Side-chain edits in a minibinder against a DUF190 protein

The target is a DUF190 domain-containing protein from an unclassified Streptomyces.

Target sequence: MRGYDTLAARLTVHLDASALWNHRPAYVELVHRAHRAGLVGASVFQGVAGFGAGDPKPAKGPCAVVMVDEEPRLRSFLSAVADVLGGTSAVAVLDRVRIHSPHVDE

Starting minibinder: GFTKVSAMAFKNKVTGNLLVSVAAVDKDGEAHLQDVIVTPDGKIYLLPREEPTKDDMIELAKKYAKKLAKYLKEN

The predicted pose of the binder on its target:
Amino acid sequence: MRGYDTLAARLTVHLDASALWNHRPAYVELVHRAHRAGLVGASVFQGVAGFGAGDPKPAKGPCAVVMVDEEPRLRSFLSAVADVLGGTSAVAVLDRVRIHSPHVDE
Amino acid sequence: GFTKVSAMAFKNKVTGNLLVSVAAVDKDGEAHLQDVIVTPDGKIYLLPREEPTKDDMIELAKKYAKKLAKYLKEN
Repeated sequence: MRGYDTLAARLTVHLDASALWNHRPAYVELVHRAHRAGLVGASVFQGVAGFGAGDPKPAKGPCAVVMVDEEPRLRSFLSAVADVLGGTSAVAVLDRVRIHSPHVDE
Repeated sequence: GFTKVSAMAFKNKVTGNLLVSVAAVDKDGEAHLQDVIVTPDGKIYLLPREEPTKDDMIELAKKYAKKLAKYLKEN
């Protein structure tokens, strides 16, 4: 049997792990809000190095929060977390992805 | 042109490959993302996307991936 593909969206947020919202890490708040909104999932990835906008030298402490879900749900989520992102140098990108659901019974 | 750029690298400890995620905002305020793999011998591969990436964003992503790979080899 073959697997199947589903079109979905991905929201990728680049931010500094030290960025704060309400005295707490902004990336933690993003994950909490993703959970409360019922998004399929959210993953945090810690970078080993990175550049910020306008910074000529690499810096440490970058992270990415990645969420995959239906596009309307991610667009609503992005709007809903504007307060968390507005106080940071975060860059958020929404793009399309294809989710492959492989055959699991072999 | 791009008004904001954010690039970050992740390392696969088994293969030594770097995954470099490059995000940028253009002059119209639109955000773009291109992920790049850099192998230990310096080969560059673009991760496929459902929507074609414009050439200027591809060149930006390659530039930053090379820069981060160089930084990590030296540090």

All structures and binding effects here are model predictions, and experiments might show something different.

The first mutant, Ser6Arg + Val25Ile, is predicted to be beneficial. On the binder's first strand, Ser6 hydrogen-bonds to target His14. Arginine reaches farther, lying along target His14, Leu15 and Val91, forming a salt bridge with Asp16 and hydrogen-bonding to Ser89. On the second strand, Ile25 rests against target Val91, which the shorter valine only grazes. Either edit could account for the gain, and both enter the baseline, the best design so far.

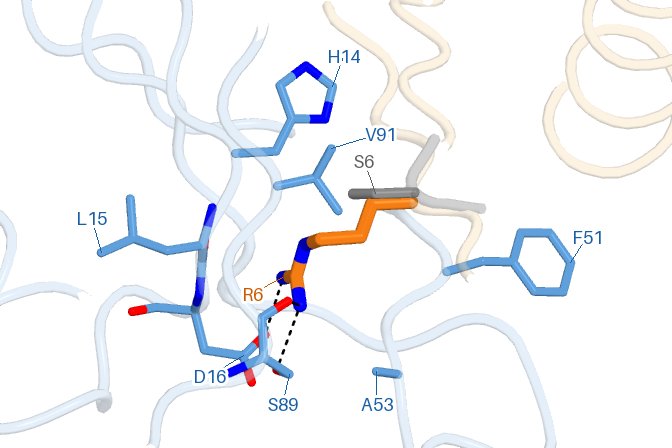
Ser6Arg near target His14, Asp16 and Ser89, with the old side chain gray, the new one orange and target residues blue. Only one of the repeated predictions is pictured each time, with dashes for its possible hydrogen bonds; some don't hold up in repeat predictions, and the text doesn't count them.

Lys4Thr + Lys67Ile is disfavored by the calculation. Threonine keeps the first strand's contact with target Val91, but isoleucine in the binder's helix loses the contact Lys67 makes with target Phe51. Lysine's long hydrocarbon stem may reach that ring more easily, though the edits are not tested separately. The baseline stays.

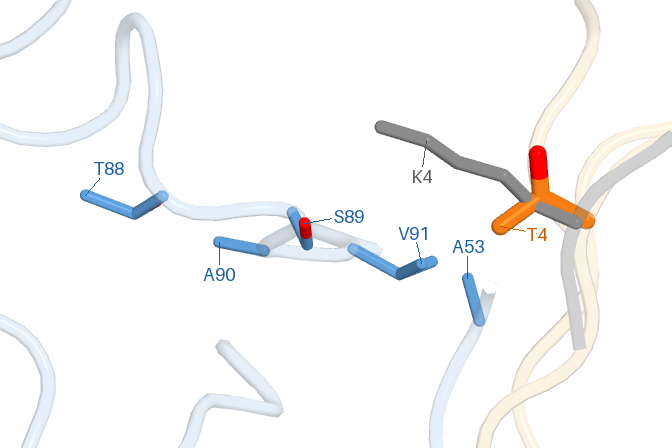
Lys4Thr beside target Ser89, Ala90 and Val91.

Met8Ile is predicted to be beneficial and is carried forward. Both side chains sit against target His14, Pro62, Cys63 and Ala64, so the contacts alone do not explain the gain. Isoleucine is less flexible and branches at its beta carbon, which may suit this strand position.

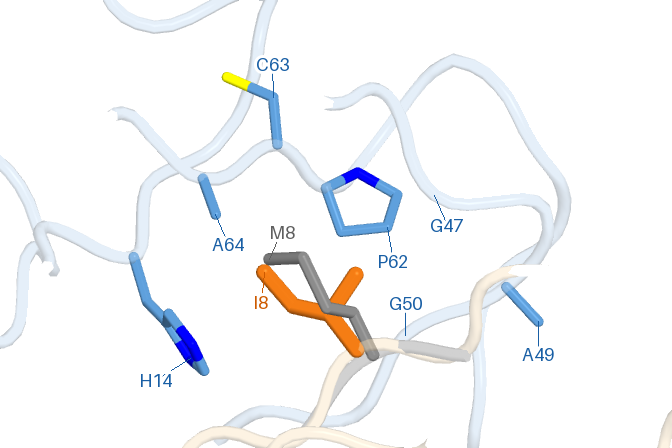
Met8Ile among target His14, Pro62, Cys63 and Ala64.

The calculation strongly disfavors Glu51Ser, which is dropped. In a binder loop, Glu51 lies against target Arg96 and hydrogen-bonds to its backbone. The short, uncharged serine makes no lasting contact, and neighboring Arg49 loses its salt bridge to target Asp95. The edit appears to unsettle the loop's hold on the target.

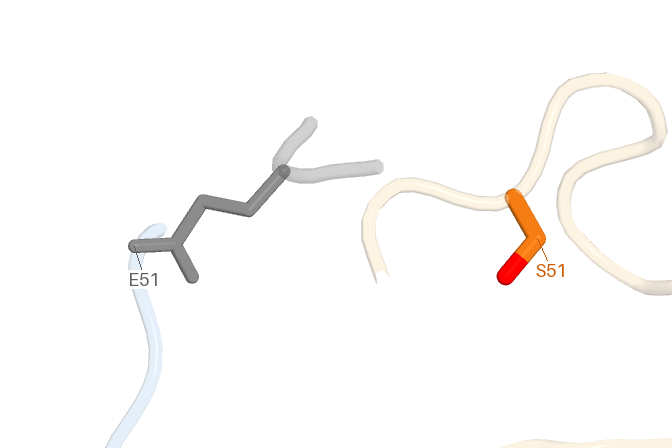
Glu51Ser, with the old binder superimposed on the new pose.

In the same loop, Arg49Asn is predicted to be neutral and is not kept. Arg49 pairs with target Asp95 but also sits near the positive target Arg10. Asparagine hardly reaches either, so an attraction and a repulsion may disappear together. Binder Glu51 also loses touch with target Arg96 here, so that contact alone cannot explain the serine result.

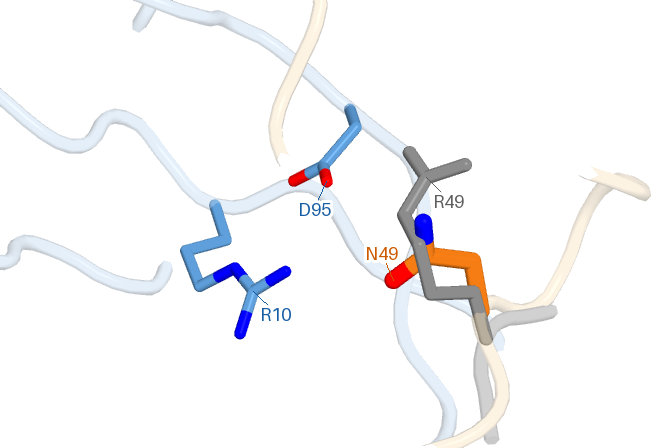
Arg49Asn near target Arg10 and Asp95.

For Ala9Glu + Glu50Arg, the prediction is strongly deleterious. Position 9 keeps its backbone hydrogen bonds to target Val48 and Ala49, but now presses a charged side chain against these nonpolar residues. In the loop, Glu50's salt bridge with target Arg98 gives way to a positive charge beside Arg96 and Arg98. Both changes are plausibly costly, and neither is retained.

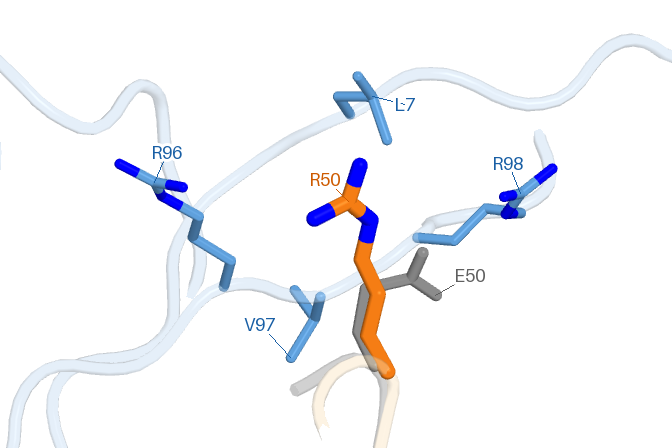
Glu50Arg alongside target Leu7, Arg96, Val97 and Arg98.

Arg6Trp + Tyr71Trp is predicted to be deleterious, leaving the baseline as it is. Trp6 spreads onto target Phe51, Gly52 and Pro62 but cannot form the salt bridge with Asp16. In the helix, Trp71 keeps the contact with target Ala49 and adds Pro56. The broader contact may fail to repay the lost charge pair, although either edit could be responsible.

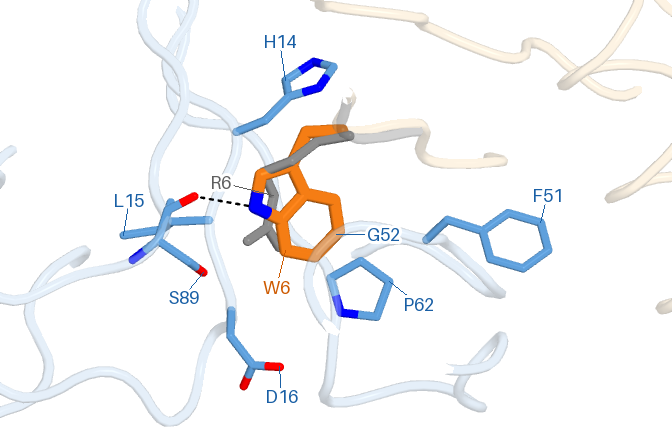
Arg6Trp with target His14, Asp16, Phe51 and Pro62.

Ile8Leu + Tyr71Ala is strongly disfavored and is set aside. Leucine touches the same target residues as Ile8 but lacks its beta branch. Alanine removes the ring that covers target Ala49 and only brushes Pro56. Lost helix packing is a likely cost, but a poorer fit at position 8 may also contribute.

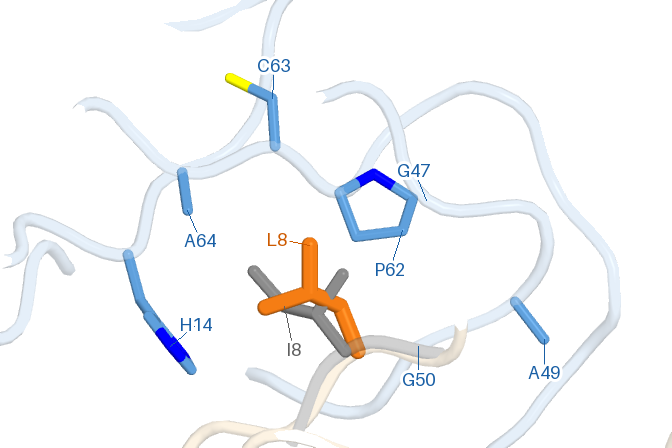
Ile8Leu facing target His14, Pro62, Cys63 and Ala64.

Arg6Glu is predicted to be strongly deleterious, so arginine stays. Glutamate keeps only the contact with target Val91, giving up the Asp16 salt bridge, the hydrogen bonds to Ser89 and the packing along His14 and Leu15. This single edit suggests that a long, positive hydrogen-bond donor suits the site far better than an acid.

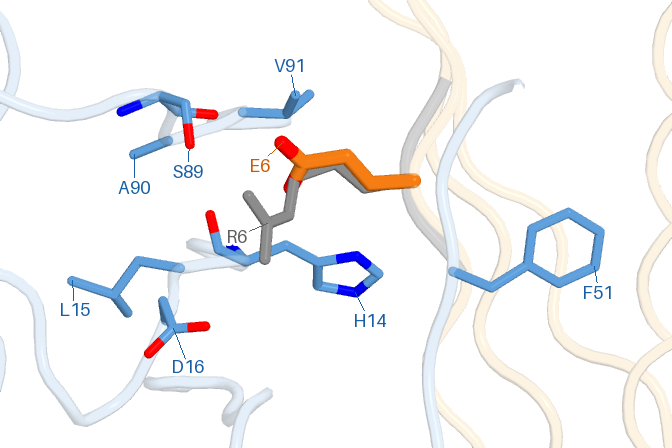
Arg6Glu near target His14, Asp16, Ser89 and Val91.

The calculation finds Glu51Asp neutral, and the baseline keeps glutamate. Aspartate trades the packing and backbone hydrogen bond at target Arg96 for a salt bridge with that residue. Taken with the serine mutant, this suggests that negative charge matters more here than exact length.

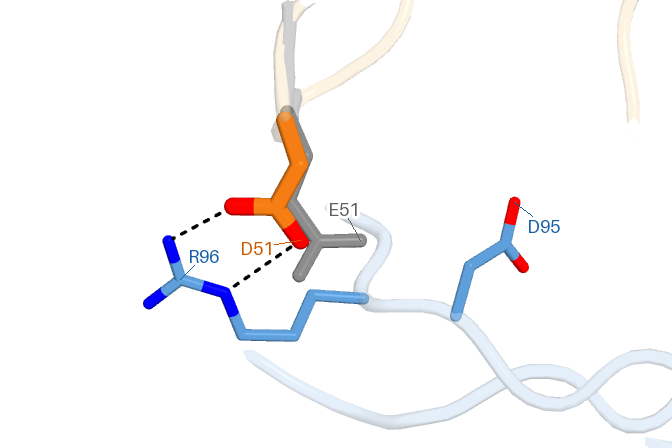
Glu51Asp next to target Asp95 and Arg96.

Lys11Arg + Asp35Glu is favored by the calculation, and both edits join the baseline. On the first strand, Arg11 has less contact with target Val48 than lysine does. On the third, Asp35 has no stable partner, whereas glutamate, one methylene longer, forms a salt bridge with target Arg10. That bridge is the likelier source of the gain, though no mutant isolates it.

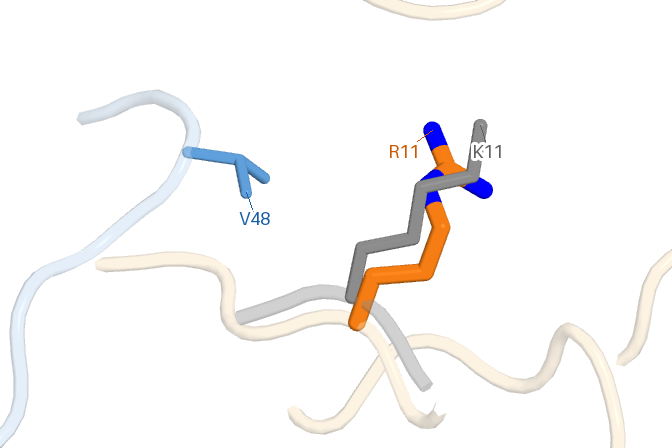
Lys11Arg beside target Val48.

Val22Asn is predicted to be deleterious and is discarded. Both residues only skim target His14, while binder Ile8 loses contact with target Ala64. The cost may be indirect, since asparagine is polar and less suited to a strand than valine, and could weaken the binder's own sheet.

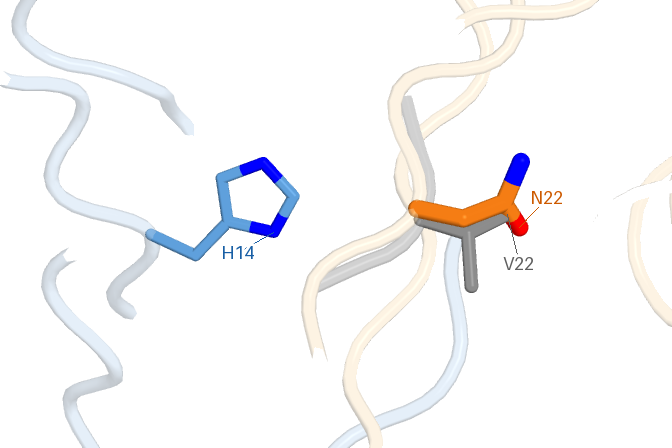
Val22Asn near target His14.

Val36Leu comes out neutral in the calculation and is not adopted. Neither side chain at this third-strand position engages the target, and the swap preserves its hydrophobic character.

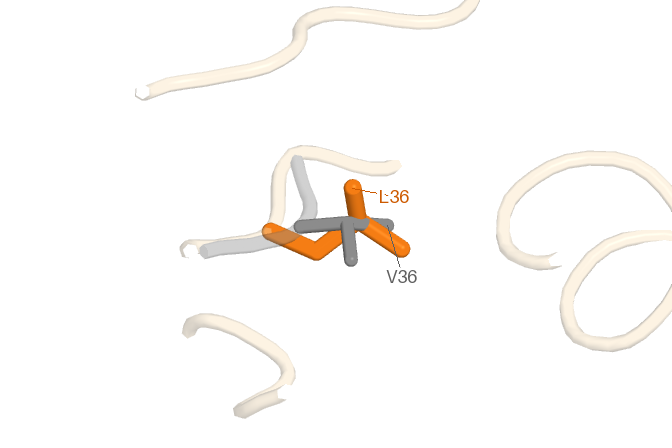
Val36Leu, with no target residue close enough to draw.

Ala69Lys is also predicted to be neutral, so alanine remains. This helix position makes no sustained target contact with either residue, and the added charge finds no partner across the interface.

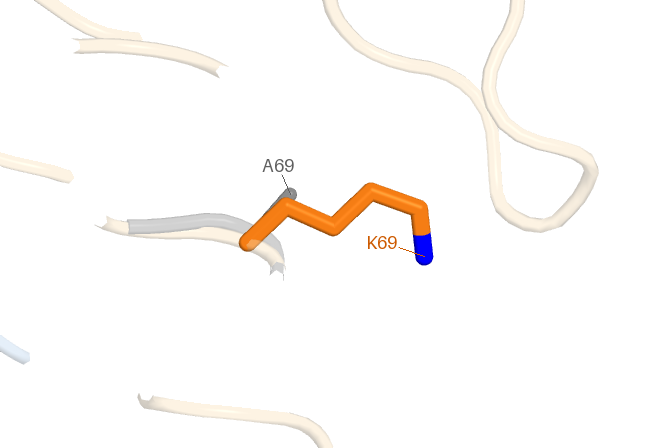
Ala69Lys, with no target residue in the close-up.

The calculation is indifferent to Asp56Glu + Lys70Leu, and neither edit is kept. Both helix positions stay clear of the target before and after, so the new hydrophobic side chain adds no interface packing.

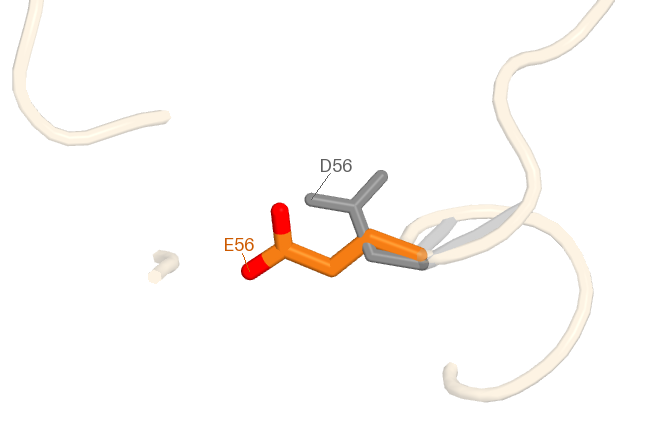
Asp56Glu, too far from the target for any of its residues to appear.

Glu51Asp, now made on the baseline containing Arg11 and Glu35, is again predicted to be neutral. A salt bridge with target Arg96 replaces packing against it, and the two acids still seem interchangeable. Glutamate stays.

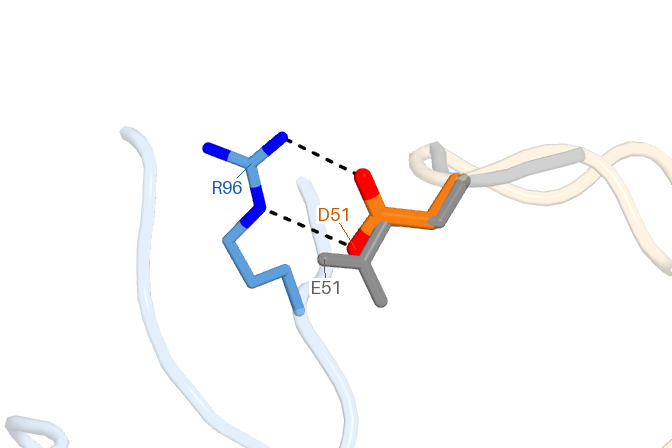
Glu51Asp beside target Arg96.

Val14Lys + Lys63Glu has a neutral predicted effect and is not carried forward. Position 14 lies in a binder loop and position 63 in the helix. Neither holds a contact with the target before or after, which probably explains why the charge changes matter little.

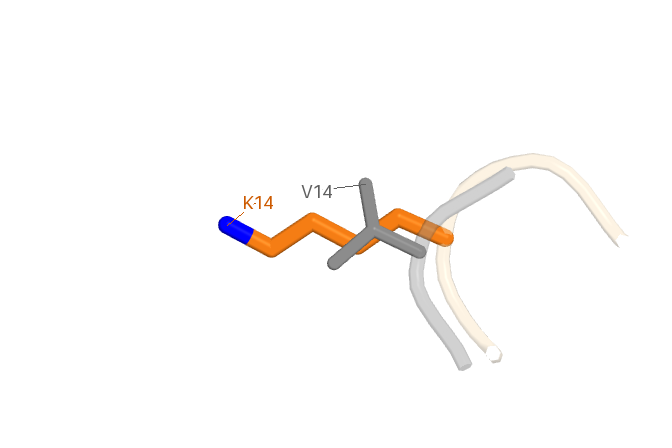
Val14Lys, with no target residue near enough to show.

The best design overall carries Ser6Arg + Met8Ile + Lys11Arg + Val25Ile + Asp35Glu. The calculation strongly favors it over the starting design and models its interface with confidence.

Final minibinder: GFTKVRAIAFRNKVTGNLLVSVAAIDKDGEAHLQEVIVTPDGKIYLLPREEPTKDDMIELAKKYAKKLAKYLKEN

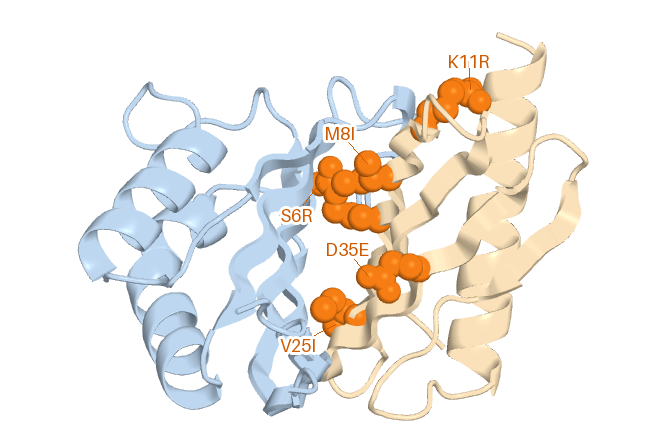
The final complex, with the target pale blue, the binder pale orange and side chains that differ from the start as orange spheres.

The predictions favor a binder whose first strand pairs with the target's, through backbone hydrogen bonds from binder Ala7 and Ala9 to target Phe51, Val48 and Ala49. Along that strand, they favor arginine at position 6, reaching target Asp16 and Ser89, and isoleucine at position 8, against His14 and Pro62 to Ala64. The modelled interface also uses nonpolar packing, with binder Phe10 at target Phe45, and binder Ala23, Ile25, Ala31 and Leu33 over target Val91 and Val93. From the helix, Tyr64, Lys67, Leu68, Tyr71 and Leu72 cover target Val48 to Phe51 with long or bulky side chains.

Opposite target Arg10, Arg96 and Arg98, the favored designs carry acids: glutamate at binder positions 35 and 50, and either acid at 51. The predictions argue against an acid at position 6, serine at 51 and asparagine at 22. With less certainty, because the edits come in pairs, they also discourage tryptophan at 6, an acid at 9, a positive charge at 50 and shorter side chains at 67 and 71.